Engineer: The target is a winged helix DNA-binding protein from Actinomycetes: MSDPHPTVGLDDTVHQRTRLGILALLRSGVSMEFGALRDTLHLTDGNLNRHIKVLDEAGLIEGSRTTGRGRPRTWFTITEAGRAALDTELTALRALIAAAEE

The starting binder is a nanobody: QVQLVESGGGLVQAGGSLRLSCAASGRTSSITVMGWFRRAPGKEREFVATIVWSNGRTFYTDSVKGRFTISRDHAKNTVSLQMNSLRPEDTAVYYCAAKVRNDDGDTYRRFKYWGQGTRVTVSA

The predicted pose of the binder on its target:
Amino acid sequence: MSDPHPTVGLDDTVHQRTRLGILALLRSGVSMEFGALRDTLHLTDGNLNRHIKVLDEAGLIEGSRTTGRGRPRTWFTITEAGRAALDTELTALRALIAAAEE
Amino acid sequence: QVQLVESGGGLVQAGGSLRLSCAASGRTSSITVMGWFRRAPGKEREFVATIVWSNGRTFYTDSVKGRFTISRDHAKNTVSLQMNSLRPEDTAVYYCAAKVRNDDGDTYRRFKYWGQGTRVTVSA
Repeated sequence: MSDPHPTVGLDDTVHQRTRLGILALLRSGVSMEFGALRDTLHLTDGNLNRHIKVLDEAGLIEGSRTTGRGRPRTWFTITEAGRAALDTELTALRALIAAAEE
Repeated sequence: QVQLVESGGGLVQAGGSLRLSCAASGRTSSITVMGWFRRAPGKEREFVATIVWSNGRTFYTDSVKGRFTISRDHAKNTVSLQMNSLRPEDTAVYYCAAKVRNDDGDTYRRFKYWGQGTRVTVSA
């Protein structure tokens, strides 16, 4: 059986410009606040929220809400499943780049 | 509120197979992700596999890829973990877990519901 084409390893939940960016920023295990993610990725609140919901519902990120003085803040971290999914995606992308450069 | 009950653990020789099952009950319509986690003696709990409830997309930790398969029976609200080519380092208590849709607006949640665990022992 021949090796599958590198694109077979790309995942529709991860392989989307915005969601890939979110996972990449969180890969180290750092927590990032909603506004920081939005501003870093140059998104609107609605656009970011849509993609966060997809990642959350897939179990690839998790959030927590802090309450105190001022506005409530929501912080996001990558899950173990999310890091595994991102690393699989990165492996597939490296293979695709290699194939294209032959 | 969701209750999770694991079954299928036991003692098996290295190279053998086991199938774990987890039955979900209660407000199961809110489940978005189910998965398996494990805790080996003296170690932190670790991710093994998850499955997205609506579309069946799966994710695995590297050490189990190609050996373990997570699957769902949507009608029975069960998730299963087929474990093949078992190794002594797979010895652990295995926990079923569920992530549910957030009903409280903007707050996103971790895996909220957990089973009691089922022990898997793989002898050399």

Where does it sit?

Analyst: It covers target helix residues including Ile52, Asp56 and Glu80, strand residues around Glu62 and Phe76, and a loop carrying Asp11. All structures and binding changes here are computed, with nothing measured in the lab. Numbering is sequential along each chain, not by an antibody scheme.

Engineer: Y108Q replaces a binder CDR3 tyrosine that hydrogen-bonds to target Asn49 and rests against Ile52, Asp56 and Phe76. Is this candidate predicted to be a stronger binder than the start, or a weaker one?

Analyst: A weaker one. It has no reliable placement on the target, but glutamine probably cannot cover that largely hydrophobic patch as the ring does.

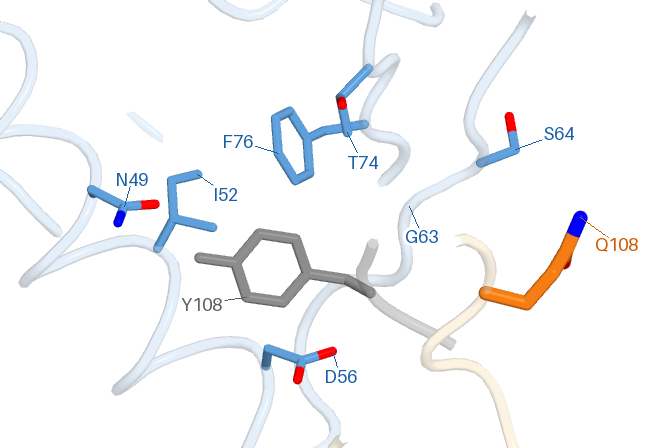
Y108Q laid onto the earlier pose, with the old side chain gray, the new one orange, and target residues including Ile52, Asp56 and Phe76 blue. Only one of the repeated predictions is pictured each time, with dashes for its possible hydrogen bonds; the discussion ignores those that don't recur across predictions.

Engineer: T107D/Y108I changes that tyrosine and its neighbour, which touches and hydrogen-bonds to target Arg65. Good or bad for predicted binding?

Analyst: Bad, and the pose is uncertain. Aspartate could in principle pair with arginine, and isoleucine is hydrophobic, yet the combination falls short. Neither swap can be blamed alone.

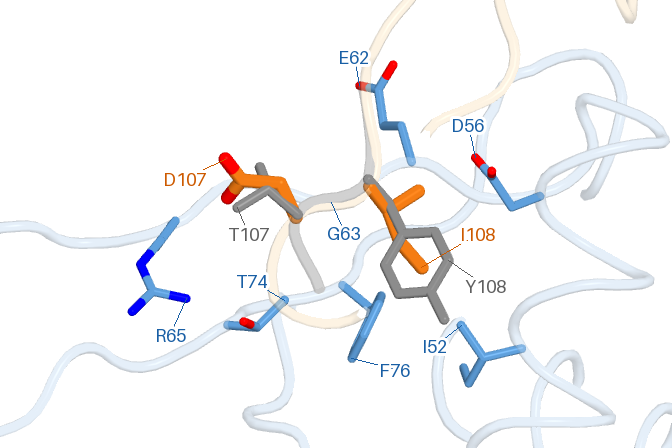
T107D/Y108I with target Ile52, Asp56, Arg65 and Phe76.

Engineer: V52I enlarges a binder CDR2 valine lying against target Ala58. Does it improve modelled binding?

Analyst: No, it makes binding worse. No dependable pose emerges, so crowding by the extra carbon is only a possibility.

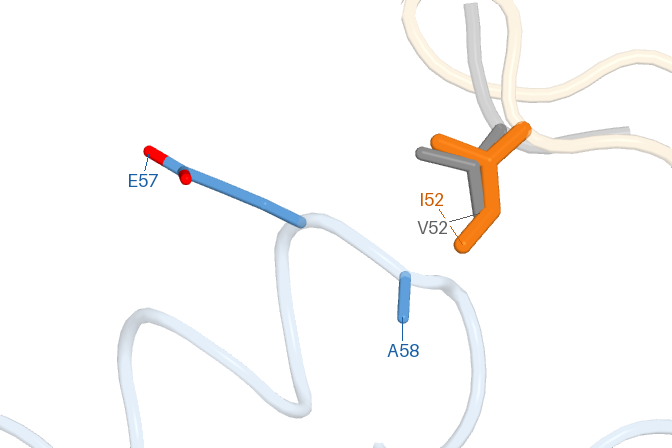
V52I beside target Glu57 and Ala58.

Engineer: R57N replaces the binder's CDR2 arginine, salt-bridged to target Asp11. Stronger or weaker than the running best?

Analyst: Weaker in the prediction, with its contacts unresolved. Asparagine is short and neutral, so it presumably gives up the charge pairing.

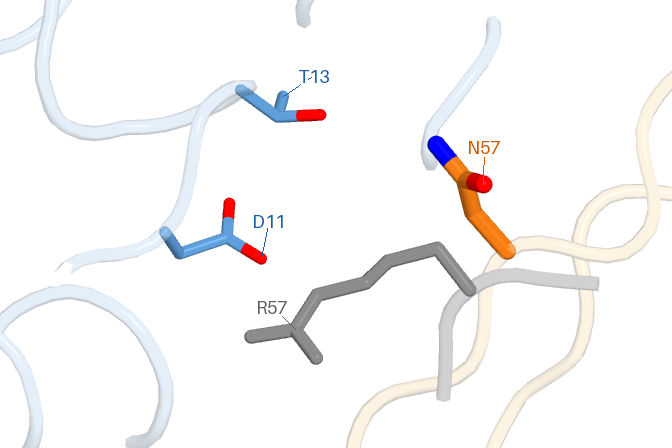
R57N near target Asp11 and Thr13.

Engineer: Y108H puts a different ring where the binder's tyrosine meets target Asn49, Ile52, Asp56 and Phe76. Good or bad?

Analyst: Bad for predicted binding, so the start remains the running best. The placement is unreliable, but histidine may be too small and polar for this patch.

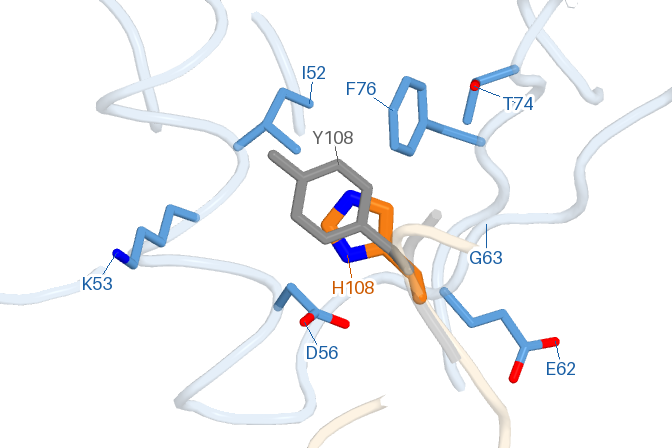
Y108H among target Ile52, Asp56, Thr74 and Phe76.

Engineer: R109G replaces a binder CDR3 arginine that only grazes target Asp56, Glu62 and Gly63. Does it improve binding?

Analyst: Yes, the predicted gain is large, and this becomes the running best. The glycine backbone hydrogen-bonds to target Asp56. Binder Tyr108 also reaches target Thr74, and binder Phe111 gains a backbone hydrogen bond to target Glu62. Shedding a bulky, little-used side chain probably lets the loop settle closer.

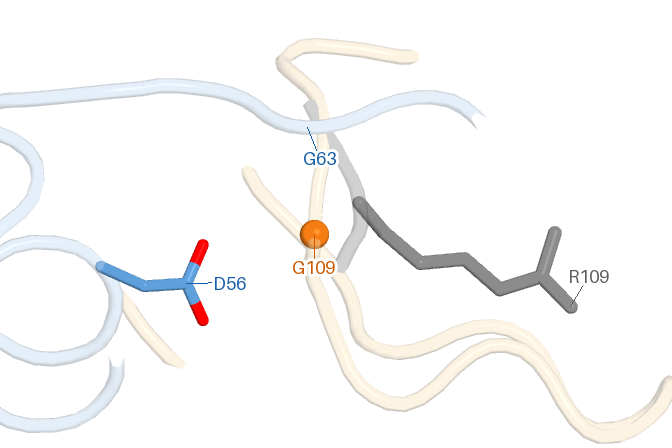
R109G beside target Asp56 and Gly63.

Engineer: With that carried forward, K99S changes a binder CDR3 lysine that salt-bridges target Asp56, hydrogen-bonds to its backbone and leans on Gly59. A stronger binder or a weaker one?

Analyst: A weaker one, as modelled. Serine makes no stable contact, and hydrogen bonds to target Asn49 and Glu62 disappear elsewhere. New contacts with target Asp12, Ala58 and Arg65 do not compensate, suggesting that this position needs reach and positive charge.

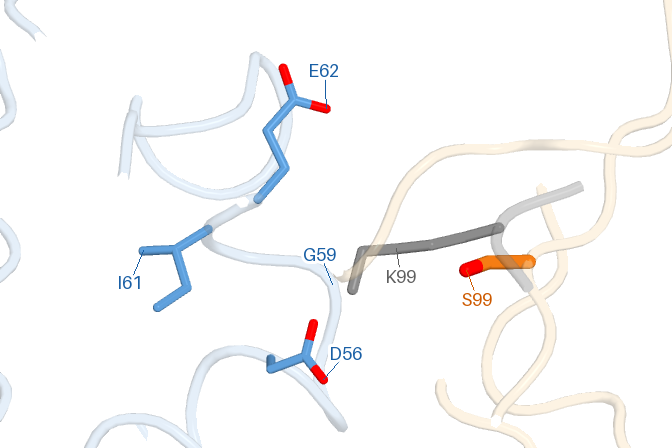
K99S with target Asp56, Gly59, Ile61 and Glu62.

Engineer: R57K replaces the binder arginine that now pairs with target Asp11 and hydrogen-bonds to Thr13. Good or bad for binding?

Analyst: Good, by the prediction, and it joins the running best. Lysine keeps the salt bridge but drops the hydrogen bond. Given the asparagine result, charge seems to matter, though the contacts don't explain why lysine beats arginine.

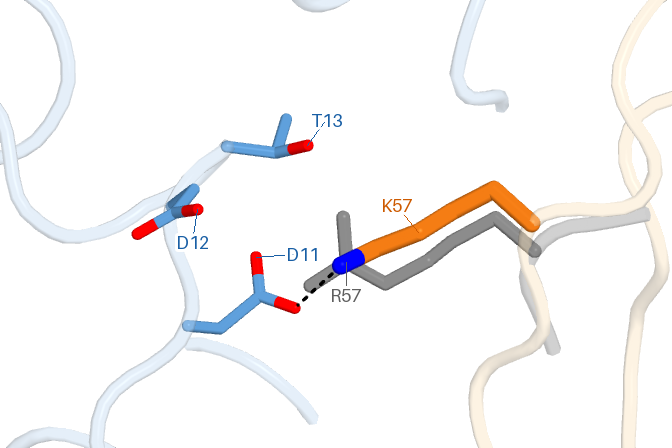
R57K near target Asp11, Asp12 and Thr13.

Engineer: V33Q changes a binder CDR1 valine that brushes target Glu57, Ala58 and Gly59. Does it improve binding?

Analyst: No, predicted binding is far worse, and no trustworthy pose results. A lightly touching residue can still occupy a tight space, and glutamine may be too long or polar for this one.

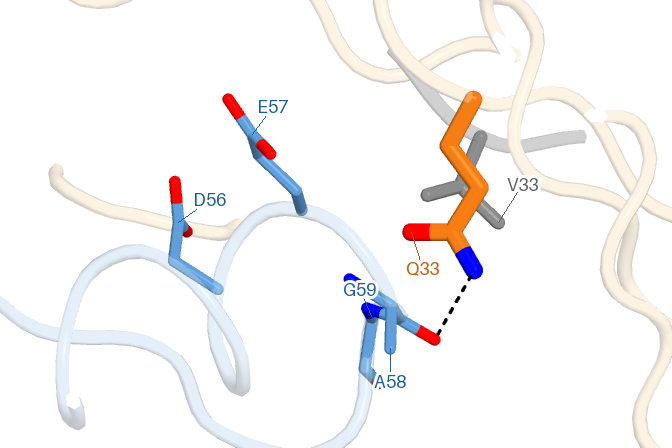
V33Q beside target Glu57, Ala58 and Gly59.

Engineer: F111M replaces a binder CDR3 phenylalanine resting on target Glu62 and Thr79, with its backbone hydrogen-bonded to that glutamate. Stronger or weaker?

Analyst: Neither; it is expected to bind equivalently, and phenylalanine stays. Methionine holds no lasting contact, and neighbouring contacts with target Gly59 and Gly63 also go. These interactions apparently contribute little.

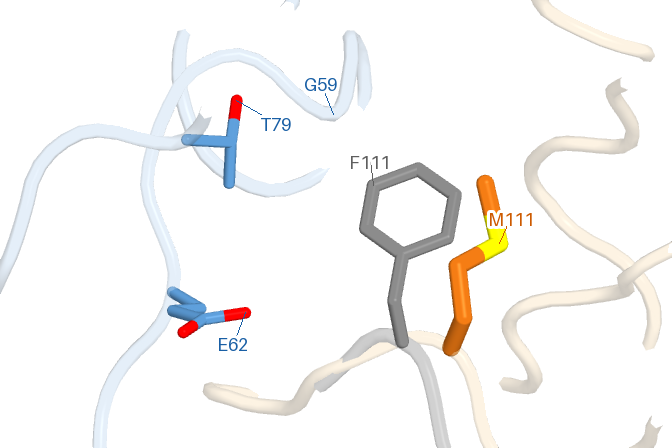
F111M with target Gly59, Glu62 and Thr79.

Engineer: G109S adds a side chain to the binder glycine, whose backbone now hydrogen-bonds to target Asp56 and the Gly63 backbone. Good or bad?

Analyst: Neither good nor bad in the prediction, so glycine stays. Serine keeps the backbone bond to target Asp56 and adds one from its side chain, but loses the Gly63 bond. Small size, more than glycine itself, seems to be what counts.

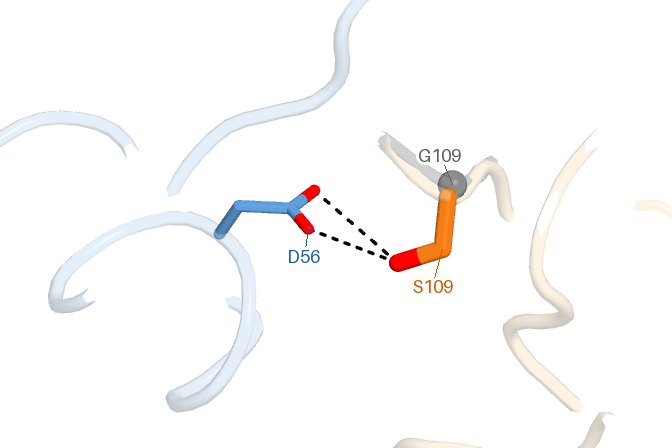
G109S beside target Asp56.

Engineer: Take T32S/K99R. The binder's CDR1 threonine skims target Glu57, while its lysine bonds to target Asp56 through both charge and a hydrogen bond, and lies against Gly59 and Glu62. Does the pair improve binding?

Analyst: Yes, as computed, and both enter the running best. Serine still only skims its partner. Arginine keeps the target Asp56 and Gly59 contacts, adding a salt bridge to Glu62 and a hydrogen bond to the Ile61 backbone. Binder Arg101 pairs with target Glu57, although hydrogen bonds to target Asn49, Glu62 and Gly63 are lost elsewhere. Arginine's broad charged tip plausibly suits this acidic patch, but neither swap is tested alone.

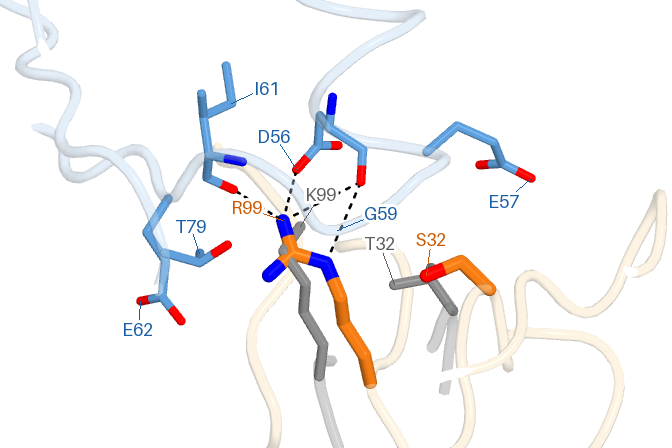
T32S/K99R with target Asp56, Glu57, Ile61 and Glu62.

Engineer: Y108R replaces the binder tyrosine, now nestled against target Ile52, Asp56, Gly63, Thr74 and Phe76. Stronger than the running best, or weaker?

Analyst: Weaker, in the model. Arginine makes a backbone hydrogen bond with target Gly63, and binder Arg110 meets target Glu62. However, the ring's packing goes, as do the bonds from binder Arg101 and Gly109. The new charge also sits near target Arg65, so repulsion probably adds to the cost.

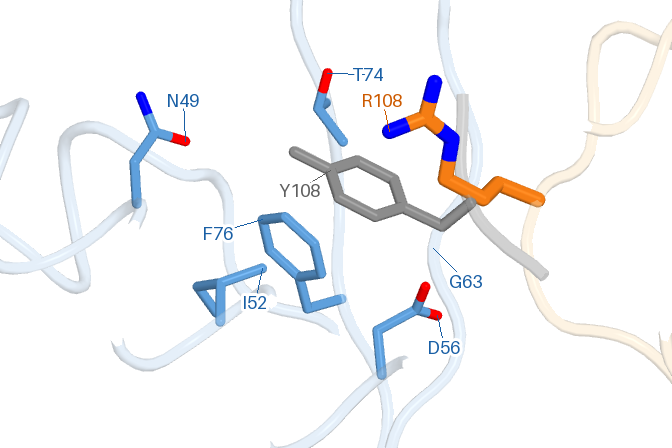
Y108R among target Ile52, Asp56, Gly63 and Phe76.

Engineer: V52G/Y108H changes that same tyrosine along with the binder valine on target Ala58. Good or bad?

Analyst: Very bad for predicted binding. Glycine merely grazes target Glu57, while histidine keeps target Gly63, Thr74 and Phe76 but loses Ile52 and Asp56. Binder Phe59 gains contact with target Asp11 and Thr13, yet the binder's Lys57 salt bridge and Phe47 backbone bond vanish. Shrinking both side chains may shift the interface, though their shares of the loss can't be separated.

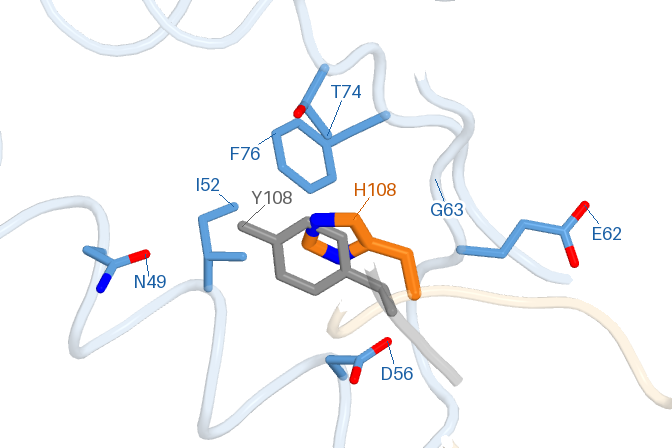
The Y108H swap with target Ile52, Asp56, Gly63, Thr74 and Phe76.

Engineer: D106Y replaces a binder CDR3 aspartate in marginal contact with target Arg65. Does it improve binding?

Analyst: No, it's predicted to be roughly neutral and isn't kept. Tyrosine hardly engages that arginine either, suggesting a peripheral position.

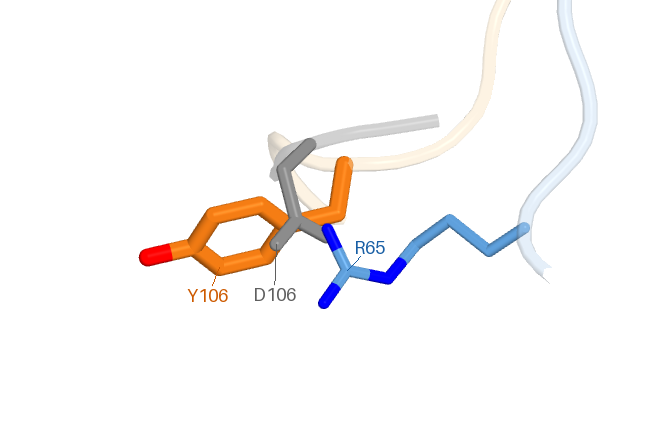
D106Y near target Arg65.

Engineer: D106T puts threonine in place of that same aspartate beside target Arg65. Stronger or weaker?

Analyst: Neither; modelled binding is equivalent, and aspartate stays. The contact remains faint, so neither charge nor size seems to matter much here.

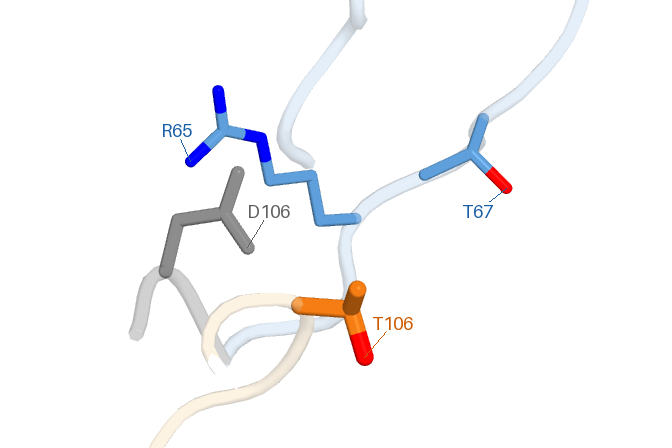
D106T near target Arg65 and Thr67, with the old binder laid onto the new pose.

Engineer: R99E replaces the binder arginine that bridges target Asp56 and Glu62, hydrogen-bonds to the Asp56 and Ile61 backbones, and rests on Gly59. Good or bad?

Analyst: Bad, with a large predicted loss. Those contacts disappear, along with the pairing of binder Arg101 and target Glu57. Glutamate lies close to target Asp56, where the like charges probably repel.

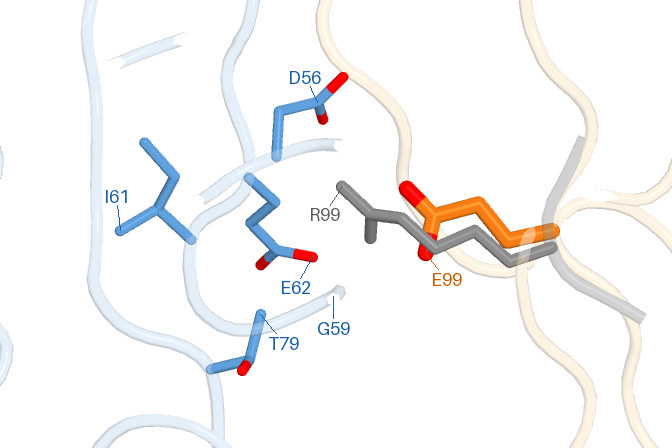
R99E with target Asp56, Gly59, Ile61 and Glu62.

Engineer: Which candidate ranks best overall?

Analyst: T32S/R57K/K99R/R109G, which has a confidently modelled interface and is predicted to bind far better than the start: QVQLVESGGGLVQAGGSLRLSCAASGRTSSISVMGWFRRAPGKEREFVATIVWSNGKTFYTDSVKGRFTISRDHAKNTVSLQMNSLRPEDTAVYYCAARVRNDDGDTYGRFKYWGQGTRVTVSA

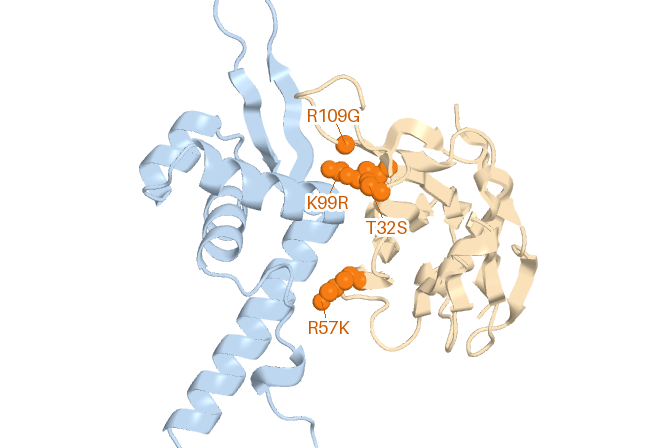
The whole final complex, with the target pale blue, the binder pale orange and the side chains that differ from the start as orange spheres.

Engineer: So what does this target want from a binder?

Analyst: The predictions favor long, positive side chains facing its acidic residues: binder Arg99 at target Asp56 and Glu62, and binder Lys57 at target Asp11. They also favor a broad aromatic ring, binder Tyr108, over target Ile52 and Phef76, with a small residue, glycine or serine, next door at 109. Compact valines at binder positions 33 and 52 suit target Ala58. Binder Phe47, Phe59, Lys65 and Arg101 complete the modelled interface, though no swap tests them, while positions 106 and 111 tolerate the changes tried.

On the binder, the predictions argue against a short or acidic residue at 99, losing the charge at 57, replacing the tyrosine at 108, and extra bulk at 33, 52 or, beyond serine, 109.